Designing a minibinder for an AbiEi family antitoxin domain

The target is a type IV toxin-antitoxin system AbiEi family antitoxin domain-containing protein from Actinomycetota, possibly a single domain of it: MGTTALPTGLPELFSYTDARRHGLSDRQLRNLNEQGAIERIGRGLFSVTTLDADPDLIEAAFRDERATICLTSALARHELTDEIPATIDLALPRGTRAPATSAPITWHKFDPKTFDLGRDEVDVGAGYRIGLYSAERSICDAFRLRHLEGTEQAVDALKRWLRRPGSQPSQLLALAAEMGPKASEPIRSALQILL

The starting binder is a 90-residue helical minibinder: MKELEEAFKKLRREAFRLVRELKREIIEKDKEAEKKLKKLKKKFKKAAKAMRKLKETGSEKDFEKAKKLQKELKKYIKKLKKYLKKKKKQ

Predicted complex (target, then binder):
């Protein structure tokens, strides 16, 4: 009585469209949610309750595949700051519209010409991937935006990066040069003081 | 060391999400949430620092310290999940 089974082949993270394709009606979705077998993550997005993943990152990846973890959020993932971001910092190319989300996201619009520099993808669960800027790109962003994001954070991140085994300042400067003078000039100056 | 690092990544993900939930409660003027957020940040920073030191040294002493601090962080995270669950039920 009352227990609706999850269809075979339904992904652990699924849209309303995925649910319909696997034979779930609106009523069955409500039953599964009331039974605690699924959870609504955001508008039109569901997960099975046992999913071991960050549903906020999954929602962001679902809404726009170009979303890329940046700034304080990227620095924290690279252990280049001890600050814990209150929202998820995600970049999109300038000129695009940021999607609405239930997740607490701060959207940042970055130059399309350099958007992909230092951009990798990471798995956020259930076959979804999101962008994550490298440690080096995140330092470049921290410095070029230091007047908005904080000079102390940028310098602290560079200090921590320099202490990491295998860090090579010449490689950081090369990436900063590709990003432009707003990144390269302050990083070069900071390195002269720190080295 | 791989197992401890993967466990820490999971704890970091959970801590980041709890920070977001606690900040929501602070906006609603829950003073207990503010104290809990401060304590969570402190425990996370200690565990993160210990993991960073372990990655630099690889020593058994640093491994045991990182493991201990992660265990303390994990215990506090469980306590916060119960707190937030009770707040939702009212």
């Amino acid at each position: 009585m009352g227990t609706t089974a999850l269809p075979t082949g339904l992904p652990e993270l699924f849209s309303y469209t995925d649910a319909r394709r696997h034979g779930l009606s609106d009523r069955q979705l409500r039953n599964l949610n009331e039974q605690g077998a699924i959870e609504r993550i955001g508008r039109g997005l569901f997960s099975v309750t046992t999913l071991d993943a960050d549903p906020d990152l999954i929602e962001a990846a679902f809404r726009d595949e170009r979303a890329t973890i940046c700034l304080t959020s990227a620095l924290a993932r690279h252990e280049l700051t001890d600050e814990i971001p209150a929202t998820i910092d995600l970049a999109l190319p300038r000129g695009t519209r940021a999607p609405a989300t239930s997740a607490p996201i701060t959207w940042h619009k970055f130059d399309p010409k350099t958007f992909d520099l230092g951009r990798d993808e990471v798995d956020v669960g259930a076959g979804y991937r999101i962008g994550l800027y490298s440690a080096e790109r995140s330092i470049c962003d921290a410095f070029r935006l230091r007047h908005l994001e904080g000079t102390e954070q940028a310098v602290d991140a560079l200090k921590r990066w320099l202490r990491r085994p295998g860090s090579q300042p010449s490689q950081l400067l090369a990436l900063a040069a590709e990003m432009g003078p707003k990144a390269s000039e302050p990083i070069r100056s900071a390195l002269q003081i720190l080295l | 060391m791989k197992e401890l690092e993967e466990a820490f990544k999971k704890l970091r993900r959970e801590a980041f999400r709890l920070v977001r939930e606690l900040k929501r409660e602070i906006i609603e003027k829950d003073k207990e949430a503010e104290k809990k957020l401060k304590k969570l940040k402190k425990k996370f920073k200690k565990a993160a620092k210990a993991m960073r030191k372990l990655k630099e040294t690889g020593s058994e002493k640093d491994f045991e310290k990182a493991k201990k601090l992660q265990k303390e962080l994990k215990k506090y995270i469980k306590k916060l999940k119960k707190y937030l669950k009770k707040k939702k039920k009212q």

The site centres on the target's loop from Glu79 to Thr87 and the strand residue Ile88. Around them lie Asp54, Asp56, Ala76, Arg160 and a second loop from Ser102 to Pro104. Every structure here is predicted, and every verdict on binding is computed from those structures rather than measured. Each step is compared with the baseline, the best design so far. The first baseline is the starting binder, which has no reliably modelled position on the target.

1. Q: What happens with Arg17Ile and Lys23Tyr, both in the binder's first helix? A: Predicted binding is improved, and both replacements enter the baseline. The binder now adopts a defined pose, with Ile17 against the target's Asp54 and Tyr23 against its Ala86. Trading two flexible, charged side chains for ones with more nonpolar surface may help the helix settle, though their separate effects are unknown.

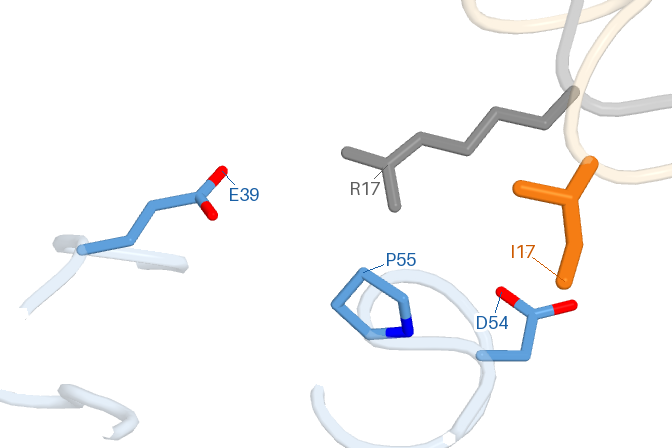
Arg17Ile is shown with the target's Glu39, Asp54 and Pro55, with the old side chain gray, the new one orange and target residues blue. Dashes in these pictures mark polar contacts in a single prediction; the text goes by what most predictions agree on, which may be fewer bonds.

2. Q: How does the binder fare with Arg12Lys in the first helix and Lys41Glu in the second? A: The pair is predicted to be harmful and is dropped. Arg12 rests on the target's Glu79 and forms a salt bridge with it, whereas Lys12 makes a hydrogen bond to the backbone of the target's Ala76. Position 41 only grazes the target's Ile84 either way, and the binder's Phe44 loses its packing on the target's Asp82. Losing arginine's broad charged tip could be the cause, as could adding an acid near an acidic loop.

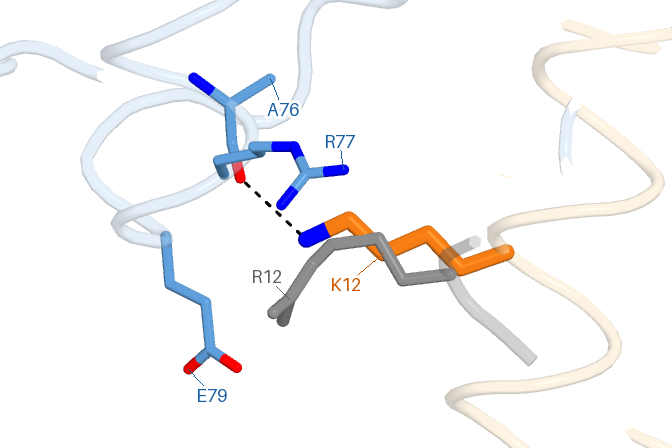
Arg12Lys is shown beside the target's Ala76, Arg77 and Glu79.

3. Q: What follows from Arg20Met with Arg24Gln, a turn apart on the first helix? A: Predicted binding is sharply reduced, so the baseline stands. Arg20 forms salt bridges with the target's Asp54 and Asp56 and lies against Asp56, Ile88 and Pro104. Arg24 also pairs with Asp56, hydrogen bonds to the Ser102 backbone and rests on Pro104. With both neutral, no dependable pose remains, probably because nothing takes over their pairing with the aspartates.

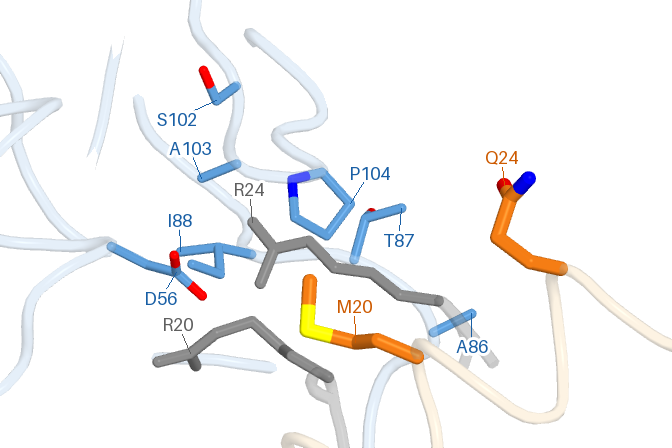
Arg20Met and Arg24Gln are shown with target residues including Asp56, Ile88, Ser102 and Pro104.

4. Q: What about Arg20Asn, together with Lys88Gln in the third helix? A: This step is predicted to be very harmful and is discarded. The binder again has no settled placement. Asparagine is too short and neutral to reproduce Arg20's salt bridges, but Lys88Gln also removes one, to the target's Glu39, so either loss may contribute.

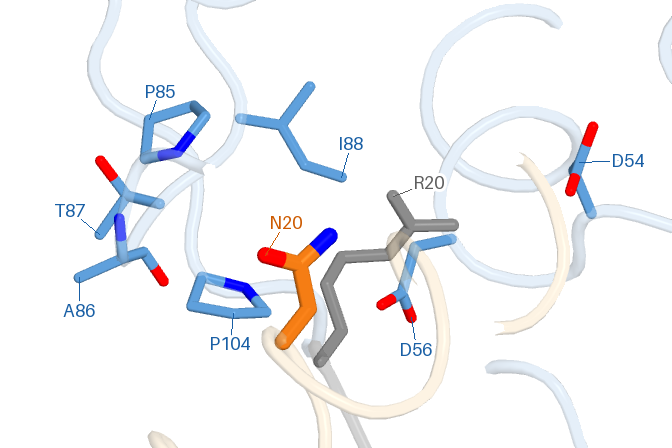
Arg20Asn is shown among target residues including Asp54, Asp56, Ile88 and Pro104.

5. Q: What does Val19Ala do on its own in the first helix? A: It is predicted to be helpful and joins the baseline. Val19 presses on the target's Ile84, while Ala19 only brushes it. Elsewhere, the binder's Arg13 gains contact with the target's Asp52 and its Phe16 with the target's Pro85, although Arg12 stops packing on the target's Glu79. Alanine is smaller and favors helices more than valine does, so it may let this helix sit more comfortably against the loop.

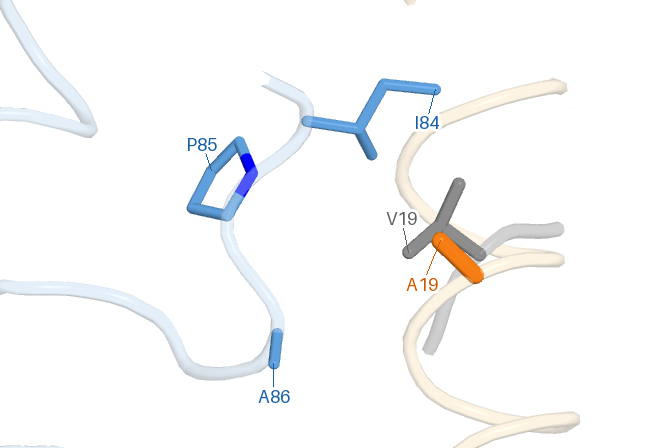
Val19Ala is shown next to the target's Ile84, Pro85 and Ala86.

6. Q: How does Arg20Asn behave alongside Lys43Leu in the second helix? A: Predicted binding is greatly reduced, and neither is kept. Lys43 has no lasting contact with the target, whereas Arg20 holds the target's Asp54 and Asp56. The disappearance of a clear pose therefore points more naturally to position 20.

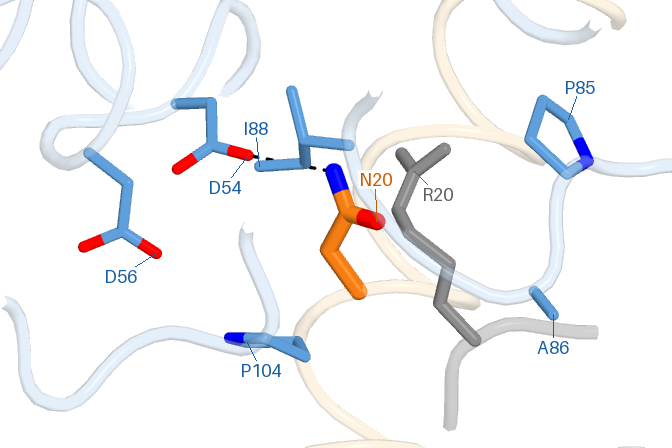
Arg20Asn is shown near the target's Asp54, Asp56, Pro85, Ala86, Ile88 and Pro104.

7. Q: And if Arg20Asn comes with Lys45Arg in the second helix? A: The combination is predicted to be severely harmful, leaving the baseline as it is. Lys45 lies on the target's Asp82 and forms a salt bridge with Glu83. Arginine preserves that positive charge, but with no trustworthy pose its contacts cannot be judged. The loss of Arg20 is again the likelier cause.

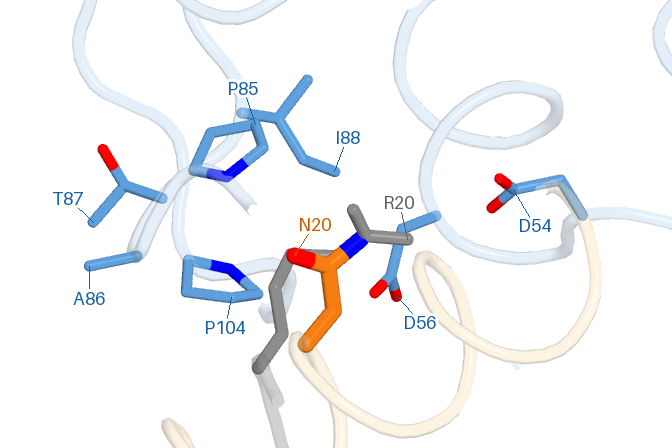
Arg20Asn is shown with target residues including Asp54, Asp56, Thr87 and Ile88.

8. Q: What comes of Arg52Lys and Glu56Thr in the second helix? A: Predicted binding is reduced, and the pair is set aside. Arg52 forms a salt bridge with the target's Asp82 despite lying near the positive Arg160. Lys52 loses the bridge but stays near that like charge, which may explain the decline. Thr56 also gives up a faint contact with the target's Arg163. The binder's Tyr23 gains the target's Thr87, while Arg13 stops packing on the target's Asp52.

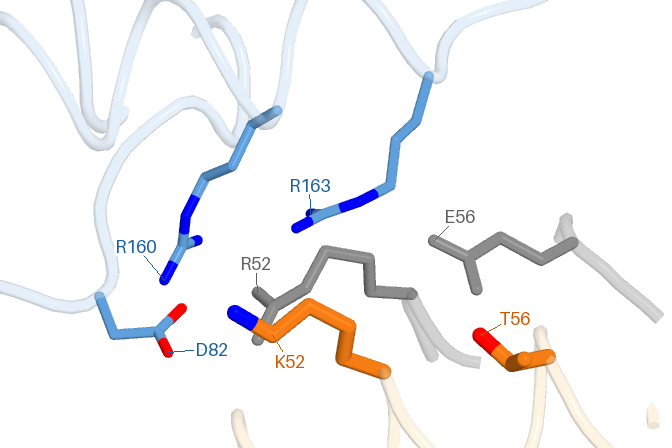
Arg52Lys and Glu56Thr are shown with the target's Asp82, Arg160 and Arg163.

9. Q: What is the effect of Arg12Tyr in the first helix with Phe44Leu in the second? A: They are predicted to be strongly harmful and are not retained. Tyr12 lies on the target's Ala76 and hydrogen bonds to the Thr81 backbone, but cannot replace arginine's salt bridge to Glu79. Leu44 contacts the target's Ile84, as the larger phenylalanine does. The binder's Arg13 also leaves the target's Asp52 and ends up near its Arg77. Poorer charge matching is a plausible reason, though the smaller side chain at 44 may matter too.

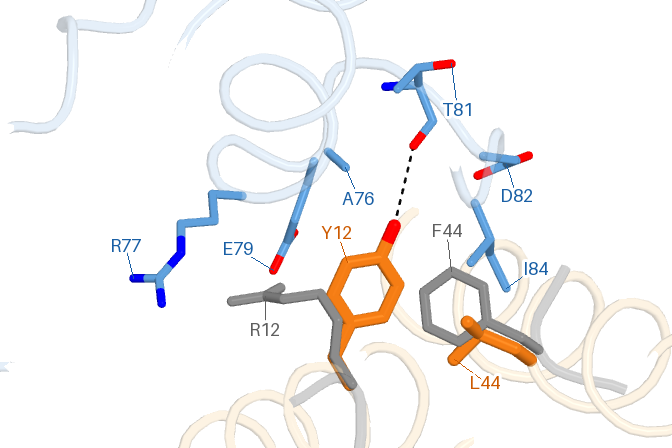
Arg12Tyr and Phe44Leu are shown with target residues including Ala76, Glu79, Thr81 and Ile84.

10. Q: What results from Glu3Ala in the first helix, with Lys41Gln and Ala48Gly in the second? A: Predicted binding is improved, and all three are carried forward. Where Lys41 only skims the target's Ile84, Gln41 hydrogen bonds to its backbone, a job well suited to an amide. Position 3 stays clear of the target, and position 48 still only grazes the target's Asp82. The binder's Lys9 takes over the salt bridge to the target's Glu79 from Arg12, which now packs there, and Arg13 lets go of the target's Asp52. The new hydrogen bond may help, but no replacement is isolated.

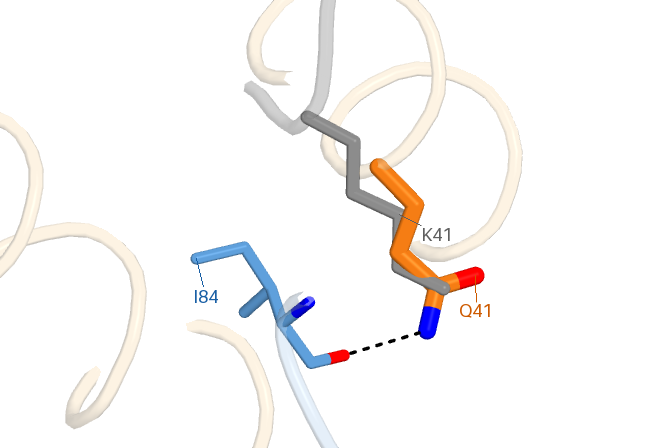
Lys41Gln is shown beside the target's Ile84.

11. Q: How do Lys9Arg and Glu14Gln in the first helix turn out? A: Predicted binding is much reduced, so both are dropped. Lys9 packs and pairs with the target's Glu79, which Arg9 hardly reaches. Position 14 makes no regular target contact in either form. The binder's Arg12 regains the Glu79 salt bridge but loses its hydrogen bond to the target's Thr81 backbone, and Ala15 comes off the target's Ile84. Gains at the target's Asp52 and Asp54 apparently fail to compensate for this looser hold on the loop.

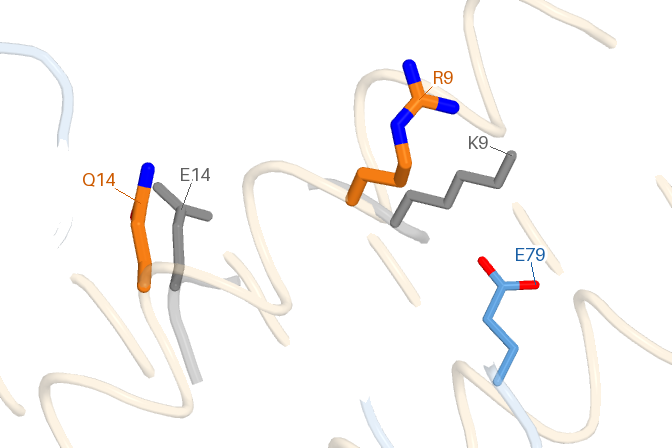
Lys9Arg and Glu14Gln are shown with the target's Glu79.

12. Q: What happens when Phe16Ser in the first helix accompanies Lys45Arg in the second? A: Together they are predicted to be helpful, and both enter the baseline. Phe16 covers the target's Ala76, Ile84 and Pro85, while Ser16 only just meets Ile84. The binder's Arg12 now lies against Ala76, perhaps using room the ring has vacated, though Lys9 stops packing on the target's Glu79. Arg45 keeps lysine's contacts with the target's Asp82 and Glu83 and adds packing on Glu83. Either replacement could account for the gain.

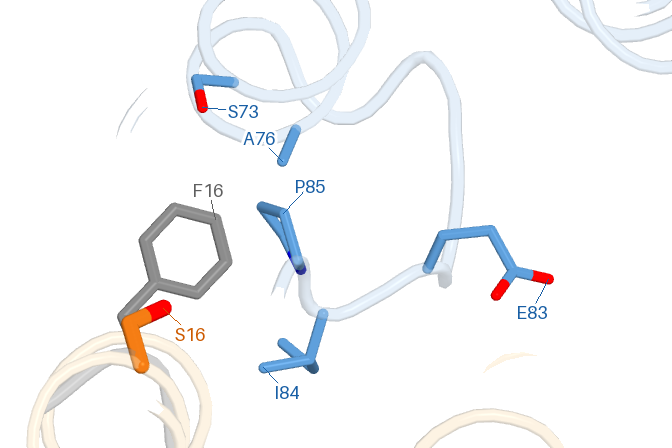
Phe16Ser is shown with the target's Ser73, Ala76, Glu83, Ile84 and Pro85.

13. Q: What does Ser16Phe do when joined by Lys79Glu in the binder's third helix? A: Predicted binding is heavily reduced, and the baseline holds. The ring returns to the target's Ala76, Ile84 and Pro85, while the binder's position 79 stays out of contact. Arg12 loses its packing on Ala76 and its hydrogen bonds to the target's Ala76 and Thr81 backbones, pairing with the target's Glu79 instead. The binder's Leu40 and Gln41 gain packing on the loop, but the displacement of Arg12 seems to matter more.

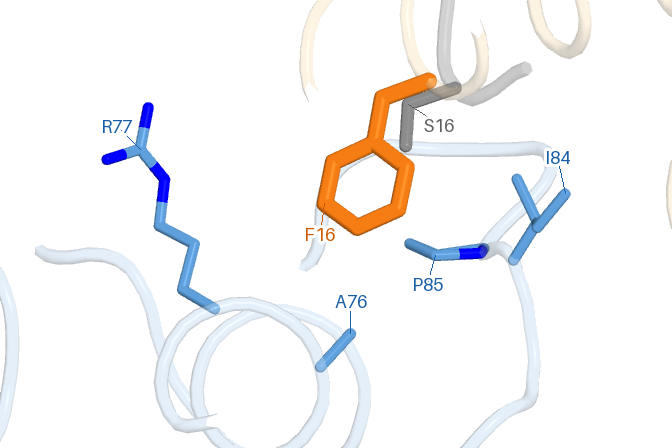
Ser16Phe is shown near the target's Ala76, Arg77, Ile84 and Pro85.

14. Q: And Ser16Phe with Lys10Val, also in the first helix? A: This too is predicted to be very harmful and is discarded. Position 10 has no steady contact before or after, and the interface shifts just as in step 13. The same result with two different partners suggests that the ring at 16 keeps the binder's Arg12 from the target's backbone.

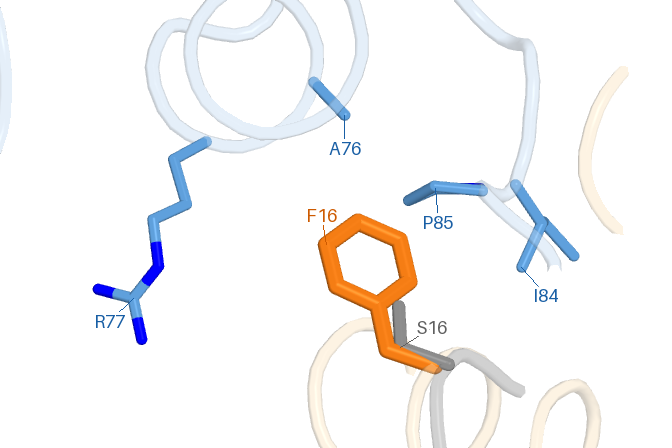
Ser16Phe is shown with the target's Ala76, Arg77, Ile84 and Pro85.

15. Q: What does Arg20Asn do alone? A: Predicted binding is sharply reduced, and Arg20 stays. A pose survives, with Asn20 touching the target's Ile88 and Pro104 and hydrogen bonding to its Ala86 backbone. However, the salt bridges to Asp54 and Asp56 vanish, and the binder's Arg45 stops packing on the target's Asp82. This single replacement supports the inference that position 20 needs both reach and positive charge.

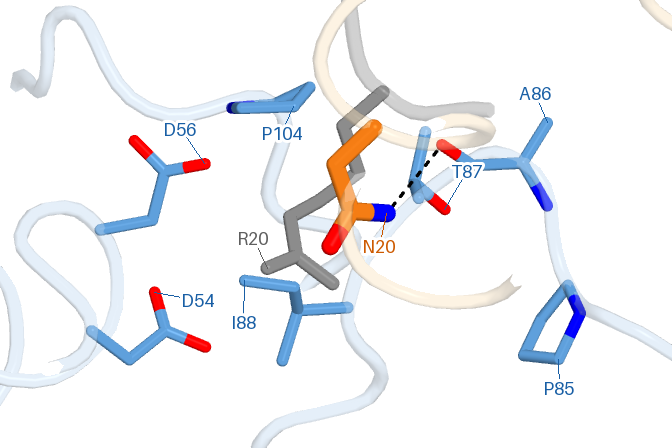
Arg20Asn is shown with target residues including Asp54, Asp56, Ala86, Ile88 and Pro104.

The best design is the one from step 12, with a confidently modelled interface and predicted binding greatly improved over the start. It carries Glu3Ala, Phe16Ser, Arg17Ile, Val19Ala, Lys23Tyr, Lys41Gln, Lys45Arg and Ala48Gly: MKALEEAFKKLRREASILARELYREIIEKDKEAEKKLKKLQKKFRKAGKAMRKLKETGSEKDFEKAKKLQKELKKYIKKLKKYLKKKKKQ

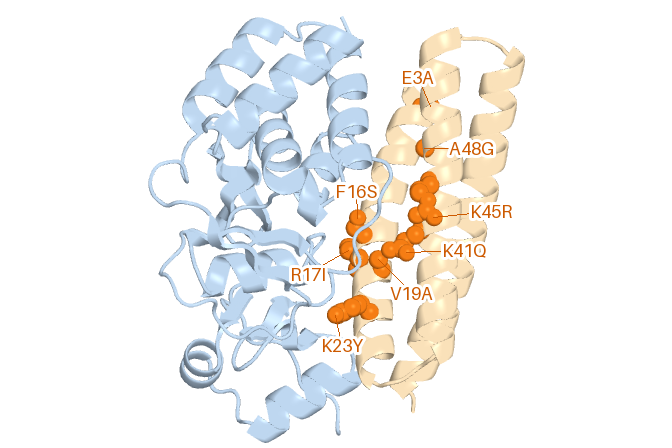
The whole final complex is shown with the target pale blue, the binder pale orange and side chains that differ from the start as orange spheres.

What does this target want from a binder? The predictions favor arginines facing its acidic residues. The clearest case is the binder's Arg20, which spans the target's Asp54 and Asp56, with Arg24 beside it on Asp56. The binder's Arg12, Arg45 and Arg52 engage the target's Asp82 and Glu83, and Arg12 also bonds to the Ala76 and Thr81 backbones.

Between these charges, the favored design places Tyr23 on the target's Ala86, Thr87 and Pro104. It sets Ala15 and Phe44 against the target's Ile84 and Gln41 on that residue's backbone. Small side chains are preferred at binder positions 16 and 19, even at the cost of direct packing.

The predictions argue against a shorter, neutral residue at binder position 20 and, in the final setting, phenylalanine at 16. They also caution against treating lysine and arginine as interchangeable at 9, 12 and 52, although those swaps are seen only alongside other replacements.